The target is a resolvase from Synechococcus: MAKGGCAIGLDPGYSKCGLACSDANQQHLDLCLVCTPHECWRHLQDWWLERHPVCLYLGDGTCSTRWRVALLTWWPTQALQLVPESHTSLEARERYWRLHPPRGWQRLLPEGLRQLSRPVDDLAALVILERGLGHSLHVTPSSFRTAVRP

The starting nanobody, numbered sequentially rather than by an antibody scheme: QVQLVETGGGLVQTGGSLRLSCKASGRRVILAASGWFRQAPGKERDFVAKIIVNDGSTTYADSVKGRFTISRDNASNMVYLLMNNLKPEDTAVYYCAAGDAYSLILPGPERFTYWGQGTQVTVSS

A model of the two together, with the target as the first chain:
């Protein structure tokens, strides 16, 4: 049955990270953003206190080992799971175009050749979250936030 | 910001004991390590003891092994230094230090990122 708390997806990186957070019933995407590693760390601390997440799904990419070691200083082992990142960049790009359908000349190009108007690390985090949950989340445009710049 | 405040310093006779306390407070208080350093007049700041938050392992300077004990209460972010069998050469300003867990994401050696203002310990003959 539904778990009593939100779940988080994290696409770790050295310069940019993606974060995604579900609602408490794990059916809707509540928040999704691109952030720096330091902003990501702060959001996770705030969410731990404010949202009581039941699981963090951490992508298993290049940075994952350092992120896992740091998170385990305070995140319980049983609530932190590594998730395969195979093809998450491709899936994030596919998800971007479903949310922002191409217009004009872009419709003439194969999807892999279309130029994104922004980074999609947030959508990679959403893909990671959905892989961890084993199901898709309902997404609305209001779920996405512009990253706060320093 | 994390603030570290030491308490428990003072004047004690040779052979006596003191217990220093350090409270870490702040909005985002997630620490990887806590430690104590000391600085005698005219000398460099010297390592005394550290404790690793994840596994509770401790490390001590040779000059204090067997006499000093570092401990930590993770729930309260309190760190303690129990100093037994004090000697005049232990006289110094003692500083609490802590390493932010975020530093573990960064490459490079472990670092103490936060420092207290220090508390004076004076051991008289």
């Amino acid at each position: 049955m539904a778990k009593g708390g939100c779940a988080i997806g994290l696409d770790p990186g050295y310069s940019k990270c993606g974060l995604a957070c579900s609602d408490a019933n794990q059916q809707h995407l509540d928040l999704c953003l691109v952030c720096t590693p330091h902003e990501c760390w702060r959001h996770l601390q705030d969410w731990w206190l404010e949202r009581h997440p039941v699981c963090l799904y951490l992508g298993d990419g290049t940075c994952s080992t350092r992120w896992r070691v740091a998170l385990l200083t305070w995140w319980p082992t049983q609530a932190l799971q590594l998730v395969p990142e195979s093809h998450t960049s491709l899936e994030a790009r596919e998800r971007y175009w479903r949310l922002h359908p191409p217009r004009g000349w872009q419709r003439l190009l194969p999807e892999g050749l279309r130029q994104l108007s922004r980074p999609v690390d947030d959508l990679a985090a959403l893909v990671i979250l959905e892989r961890g949950l084993g199901h898709s989340l309902h997404v609305t445009p209001s779920s996405f936030r512009t990253a706060v710049r320093p | 910001q994390v603030q570290l405040v030491e308490t428990g310093g003072g004047l004690v006779q040779t052979g006596g004991s003191l217990r220093l306390s350090c409270k870490a407070s702040g909005r985002r208080v997630i620490l990887a390590a806590s430690g104590w350093f000391r600085q005698a007049p005219g000398k460099e700041r010297d390592f005394v003891a550290k404790i690793i938050v994840n596994d509770g392992s401790t490390t001590y300077a040779d000059s204090v092994k067997g006499r000093f004990t570092i401990s930590r209460d993770n729930a309260s972010n309190m760190v303690y230094l129990l100093m037994n069998n004090l000697k005049p050469e232990d006289t110094a300003v003692y500083y609490c230090a802590a390493g932010d867990a975020y530093s573990l994401i960064l490459p490079g050696p472990e670092r103490f990122t936060y420092w207290g203002q220090g508390t004076q310990v004076t051991v008289s003959s």

Every structure and binding outcome here is predicted by computation, and none is measured.

## R27V/R28I/P107E

The binder's Arg27 and Arg28, in CDR1, form salt bridges with target Asp46, and Arg28 also lies against target Arg42 and Gln45. In CDR3, Pro107 grazes target Arg66. What does R27V/R28I/P107E do?

The modelled interface deteriorates sharply, and no reliable binding pose emerges. Losing both positive charges beside Asp46 is a plausible cause. The starting sequence remains the working design.

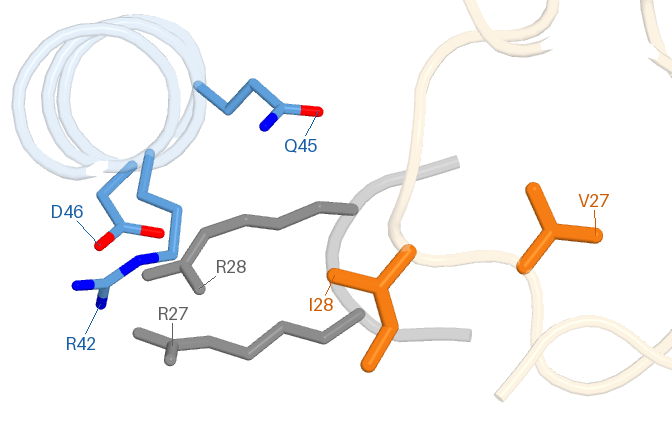
R28I and R27V near target Arg42, Gln45 and Asp46, with old side chains gray, new ones orange and target residues blue. Dashes in these pictures mark polar contacts in a single prediction; the discussion ignores those that don't recur across predictions.

## N54R/G99L/Y102L

Asn54, in CDR2, rests on target Thr73, while Gly99 has no steady partner. Tyr102 covers target Pro37, His38 and Trp41 and hydrogen-bonds to the His38 backbone. How does N54R/G99L/Y102L fare?

The modelled interface improves, and this mutant becomes the working design. Arg54 lies against target Leu72 and hydrogen-bonds to its backbone, Leu102 keeps His38 and Trp41, and Leu99 stays unengaged. Pro107 also gains target Tyr14. Arginine's longer reach may help, though the mutations cannot be credited separately.

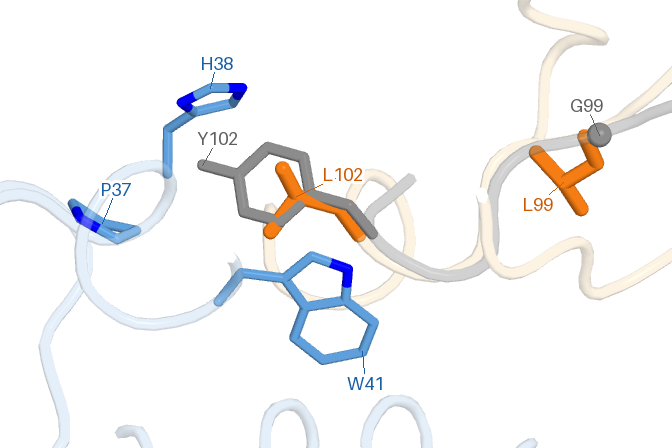
Y102L and G99L with target Pro37, His38 and Trp41.

## A32Q/A101F

Ala32 brushes target Thr73, and Ala101 sits against target Trp41 and Thr73. What happens when A32Q/A101F enlarges both?

The modelled interface deteriorates badly, and the binder cannot be placed with confidence. Perhaps larger side chains lack room so near the target's helices.

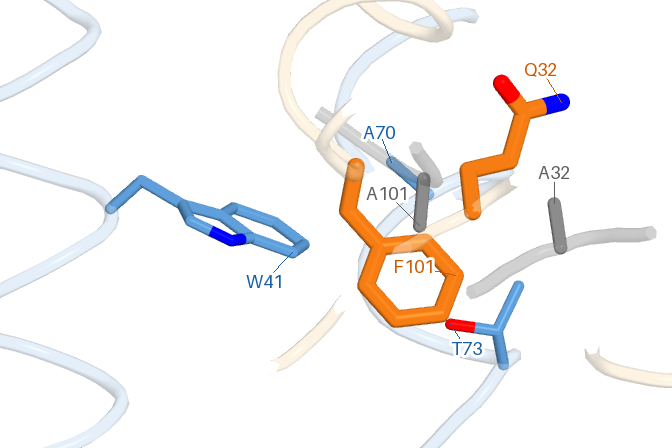
A101F and A32Q with target Trp41, Ala70 and Thr73.

## R54K/I105M

Arg54 bonds to the backbone of target Leu72, and Ile105 nestles among target Trp41, Trp67 and Ala70. What comes of R54K/I105M, which keeps each residue's chemical class?

The modelled interface deteriorates. Lys54 retains the hydrogen bond and leans on target Thr73. Met105 touches target Pro37 and Trp67 but leaves Trp41 and Ala70, suggesting that an unbranched chain fills this hydrophobic patch less well.

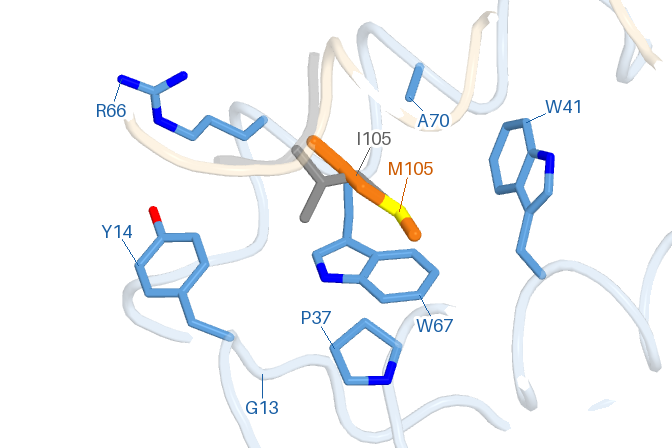
I105M among target Pro37, Trp41, Trp67 and Ala70.

## L104G/G108A

Leu104 rests on target Ala70, and Gly108 skims target Arg66. Where does L104G/G108A lead?

To a large deterioration of the modelled interface, with no dependable pose. Glycine at 104 removes a hydrophobic side chain and may also loosen CDR3.

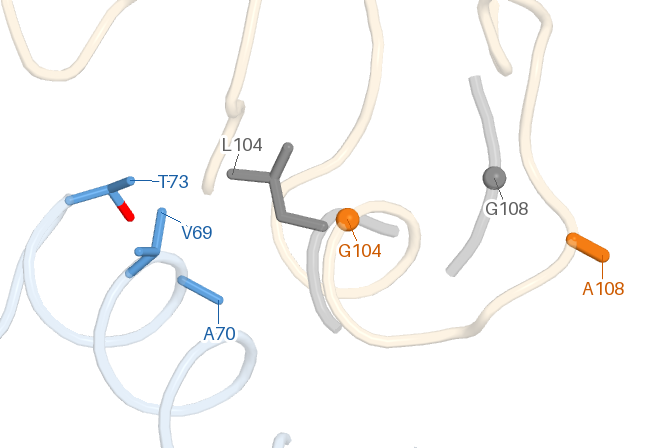
L104G and G108A with target Val69, Ala70 and Thr73.

## L104Y/I105V/L106I

Leu104 meets target Ala70, Ile105 meets target Trp41, Trp67 and Ala70, and the Leu106 backbone bonds to target Arg66. What if L104Y/I105V/L106I reshapes this whole stretch?

Here the modelled interface deteriorates. Tyr104 spreads across target Val69, Ala70 and Thr73, but Val105 keeps only Trp67, and binder residues 106 and 54 lose their hydrogen bonds. Wider coverage apparently does not repay those losses.

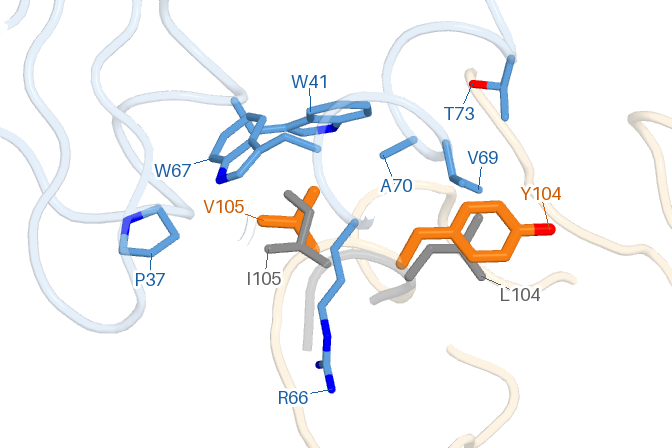
I105V and L104Y with target Trp41, Trp67, Val69, Ala70 and Thr73.

## P107M/G108N

Pro107 lies against target Tyr14 and Arg66, and Gly108 just reaches Arg66. Does P107M/G108N make a difference?

The modelled interface holds about level, so the working design stays. Met107 only brushes Arg66, and Asn108 finds no lasting partner. The backbone bond to Arg66 passes from Leu106 to Ile105, Leu106 gains target Pro37, and Arg54 loses its bond to target Leu72. Gains and losses may cancel.

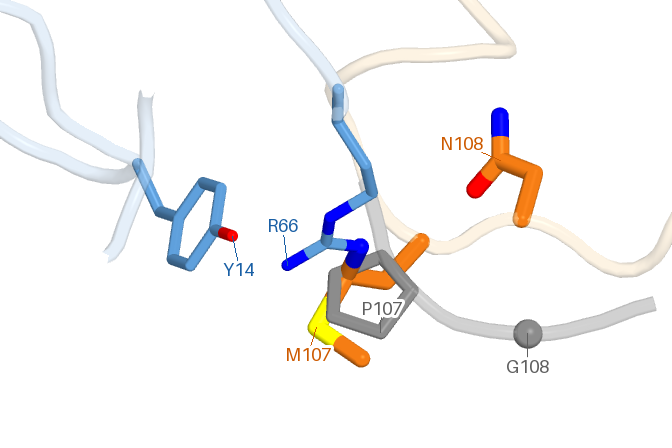
P107M and G108N with target Tyr14 and Arg66.

## I30V/L102Q/L104F

Ile30 contacts target Gln45 and Trp74, Leu102 contacts target His38 and Trp41, and Leu104 contacts target Ala70. What should we expect from I30V/L102Q/L104F?

The modelled interface deteriorates steeply. Yet all three keep their partners, with Val30 adding Trp41 and Phe104 adding target Val69. Elsewhere, CDR3 gains target Tyr14 and Pro37, while Ile105 leaves Ala70 and Arg54 loses its hydrogen bond. These contacts do not explain so large a drop, although burying polar glutamine against Trp41 could be costly.

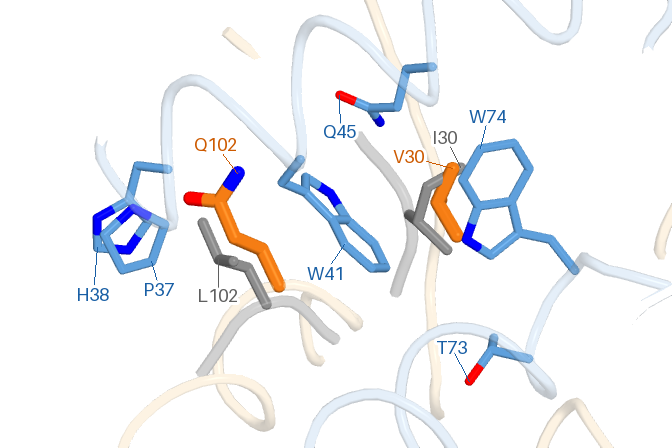
I30V and L102Q with target His38, Trp41, Gln45 and Trp74.

## A32P/L102P/G108W

Leu102 sits on target His38 and Trp41, while Ala32 and Gly108 lightly touch target Thr73 and Arg66, respectively. How does the complex respond to A32P/L102P/G108W?

Its modelled interface deteriorates severely, leaving no trustworthy pose. The prolines may distort the binder's backbone, and tryptophan may not fit where glycine does.

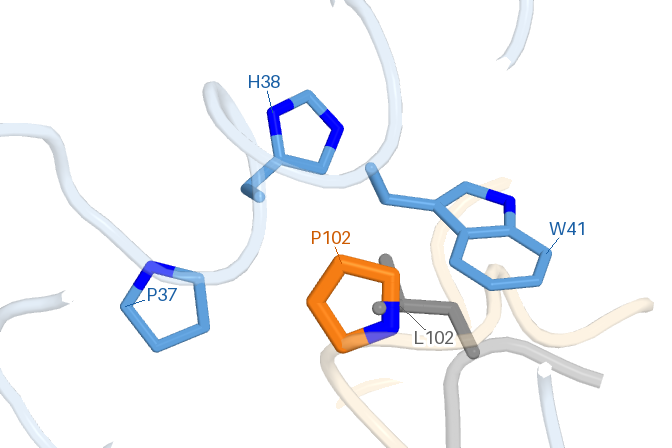
L102P with target Pro37, His38 and Trp41.

## V29Q/I105L

Val29 grazes target Gln45, and Ile105 lies among target Trp41, Trp67 and Ala70. Which way does V29Q/I105L go?

The modelled interface is essentially unchanged, and the mutant is not kept. Gln29 has no stable contact, and Leu105 retains Trp67 and Ala70. Ala32 settles on target Thr73 and Arg54 bonds to the backbone of target Trp75, while Pro107 leaves target Tyr14. Leucine, branched and equal in size to isoleucine, seems an adequate substitute.

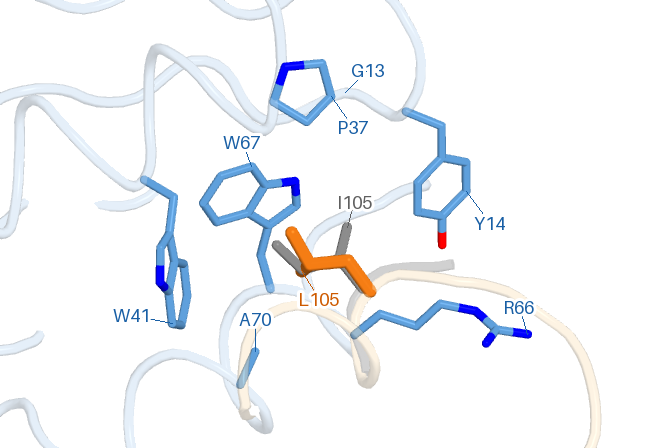
I105L with target Trp41, Trp67 and Ala70.

## L102R/L106P

Leu102 touches target His38 and Trp41, and Leu106 bonds through its backbone to target Arg66. What follows from L102R/L106P?

A heavy deterioration of the modelled interface follows, and the pose is uncertain. Arginine would bring positive charge near target Arg42, and proline may bend the backbone away from Arg66.

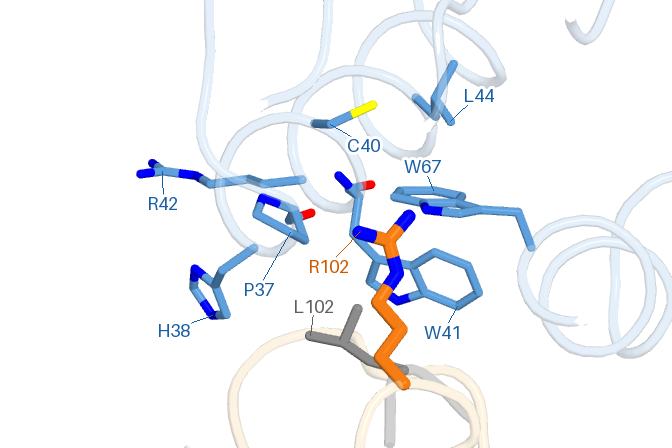
L102R, laid onto the earlier design's pose, with target His38, Trp41 and Arg42.

## R28V/L104P

Arg28 pairs with target Asp46 and touches target Leu49, while Leu104 meets target Ala70. What is the effect of R28V/L104P?

The modelled interface deteriorates greatly, with no convincing placement of the binder. Valine cannot form the salt bridge and proline restricts the loop, so either could be responsible.

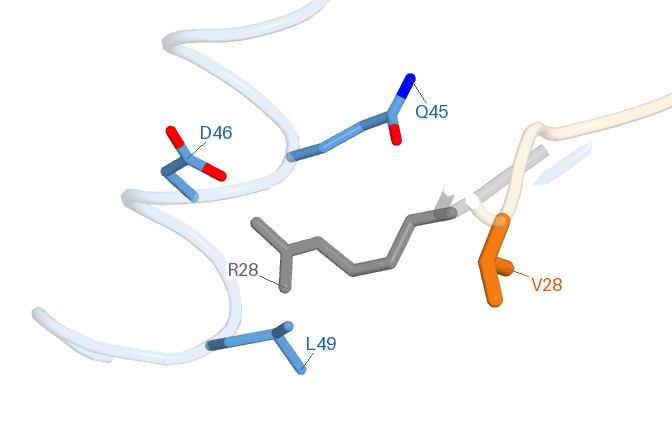
R28V with target Gln45, Asp46 and Leu49.

## S34N/P107T

Ser34 makes no consistent target contact, and Pro107 leans on target Tyr14 and Arg66. What does S34N/P107T bring?

The modelled interface improves, and both mutations join the working design. Asn34 remains unengaged and Thr107 only skims Arg66. However, Ile105 gains Tyr14 and takes over the backbone bond to Arg66 from Leu106, which reaches target Pro37. The loop may settle more comfortably, but P107M/G108N produces similar shifts without benefit, so the contacts are an incomplete explanation.

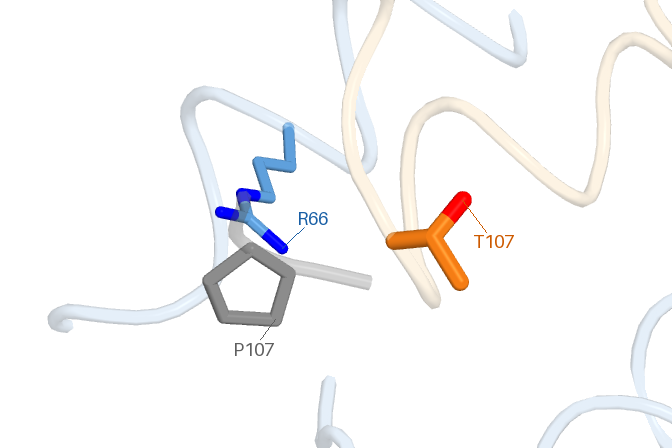
P107T beside target Arg66, with the old binder laid onto the new pose.

## R28S/T107N

Arg28 holds its salt bridge to target Asp46, and Thr107 brushes target Arg66. How does R28S/T107N compare?

With this pair, the modelled interface deteriorates. Ser28 has no steady partner, while Asn107 still brushes Arg66. Ala101 shifts from target Thr73 to Ala70, and Leu104 from target Ala70 to Arg66 and Val69. The missing salt bridge is the likeliest cause, consistent with the other replacements of Arg28.

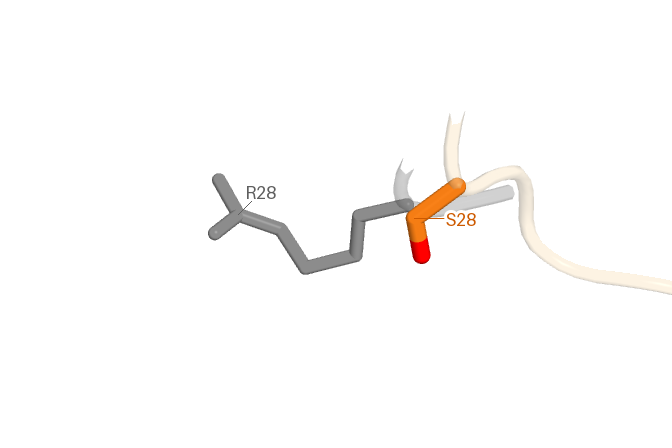
R28S, with the old binder laid onto the new pose and no target residue close enough to draw.

## A101Y/I105W

Ala101 abuts target Trp41 and Thr73. Ile105 touches target Tyr14, Trp41, Trp67 and Ala70, and its backbone bonds to target Arg66. What do the aromatic rings of A101Y/I105W do here?

The modelled interface deteriorates drastically, and no credible pose remains. Crowding seems likely, as with the mutant carrying phenylalanine at 101.

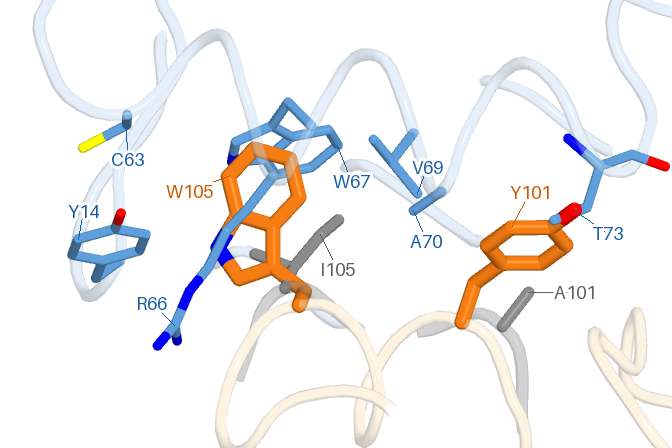
I105W and A101Y, laid onto the earlier design's pose, with target Tyr14, Trp67, Ala70 and Thr73.

## L102F/L106Y

Leu102 lies on target His38 and Trp41, and Leu106 on target Pro37. What happens when L102F/L106Y puts rings at these positions?

The modelled interface improves, and the mutant becomes the working design. Phe102 covers Pro37, His38 and Trp41. Tyr106 rests on target Tyr14 and Pro37, hydrogen-bonds to the Tyr14 backbone, and takes the backbone bond to target Arg66 from Ile105. Ala32 also gains target Thr73. The two rings probably suit the surface around Pro37, since aromatics pack well against proline.

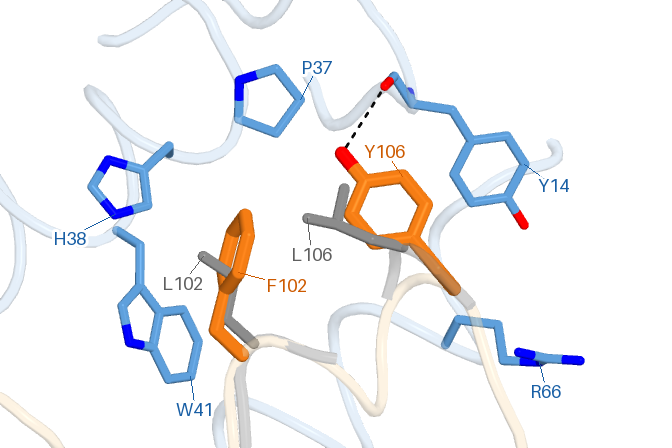
L106Y and L102F with target Tyr14, Pro37, His38, Trp41 and Arg66.

## What this target wants

The best design carries S34N/N54R/G99L/Y102F/L106Y/P107T, and its modelled interface is confidently predicted and greatly improved over the start: QVQLVETGGGLVQTGGSLRLSCKASGRRVILAANGWFRQAPGKERDFVAKIIVRDGSTTYADSVKGRFTISRDNASNMVYLLMNNLKPEDTAVYYCAALDAFSLIYTGPERFTYWGQGTQVTVSS

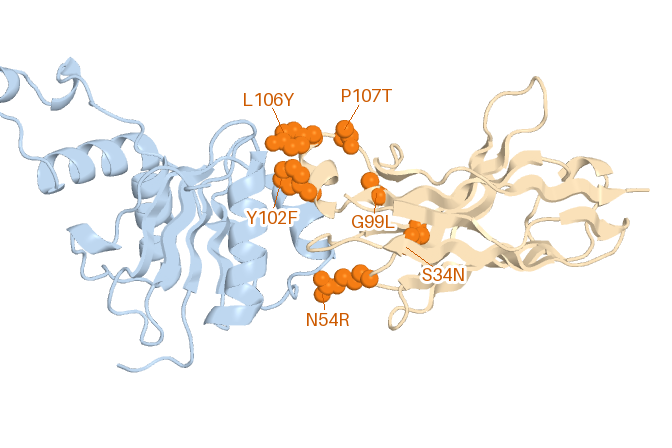
The whole final complex, with the target pale blue, the binder pale orange and side chains that differ from the start as orange spheres.

The predictions favor a hydrophobic CDR3 of carefully matched sizes: small Ala101 against target Trp41 and Thr73, Leu104 on target Ala70, and isoleucine, or perhaps leucine, at 105 beside target Trp67. Aromatic rings are favored at 102 and 106, around target Pro37. In CDR1, Ile30 adds packing against target Gln45 and Trp74.

They also favor polar anchors around this core. Arg28 pairs with target Asp46, Arg54 bonds to the backbones of target Leu72 and Trp75, and the binder backbone at 106 and 107 bonds to target Arg66.

They disfavor removing the charge at 28, placing rings at 101, 104 or 105, putting glutamine or arginine at 102, and introducing proline at 102, 104 or 106 or glycine at 104. Because every mutant combines mutations, these preferences for individual positions remain inferences.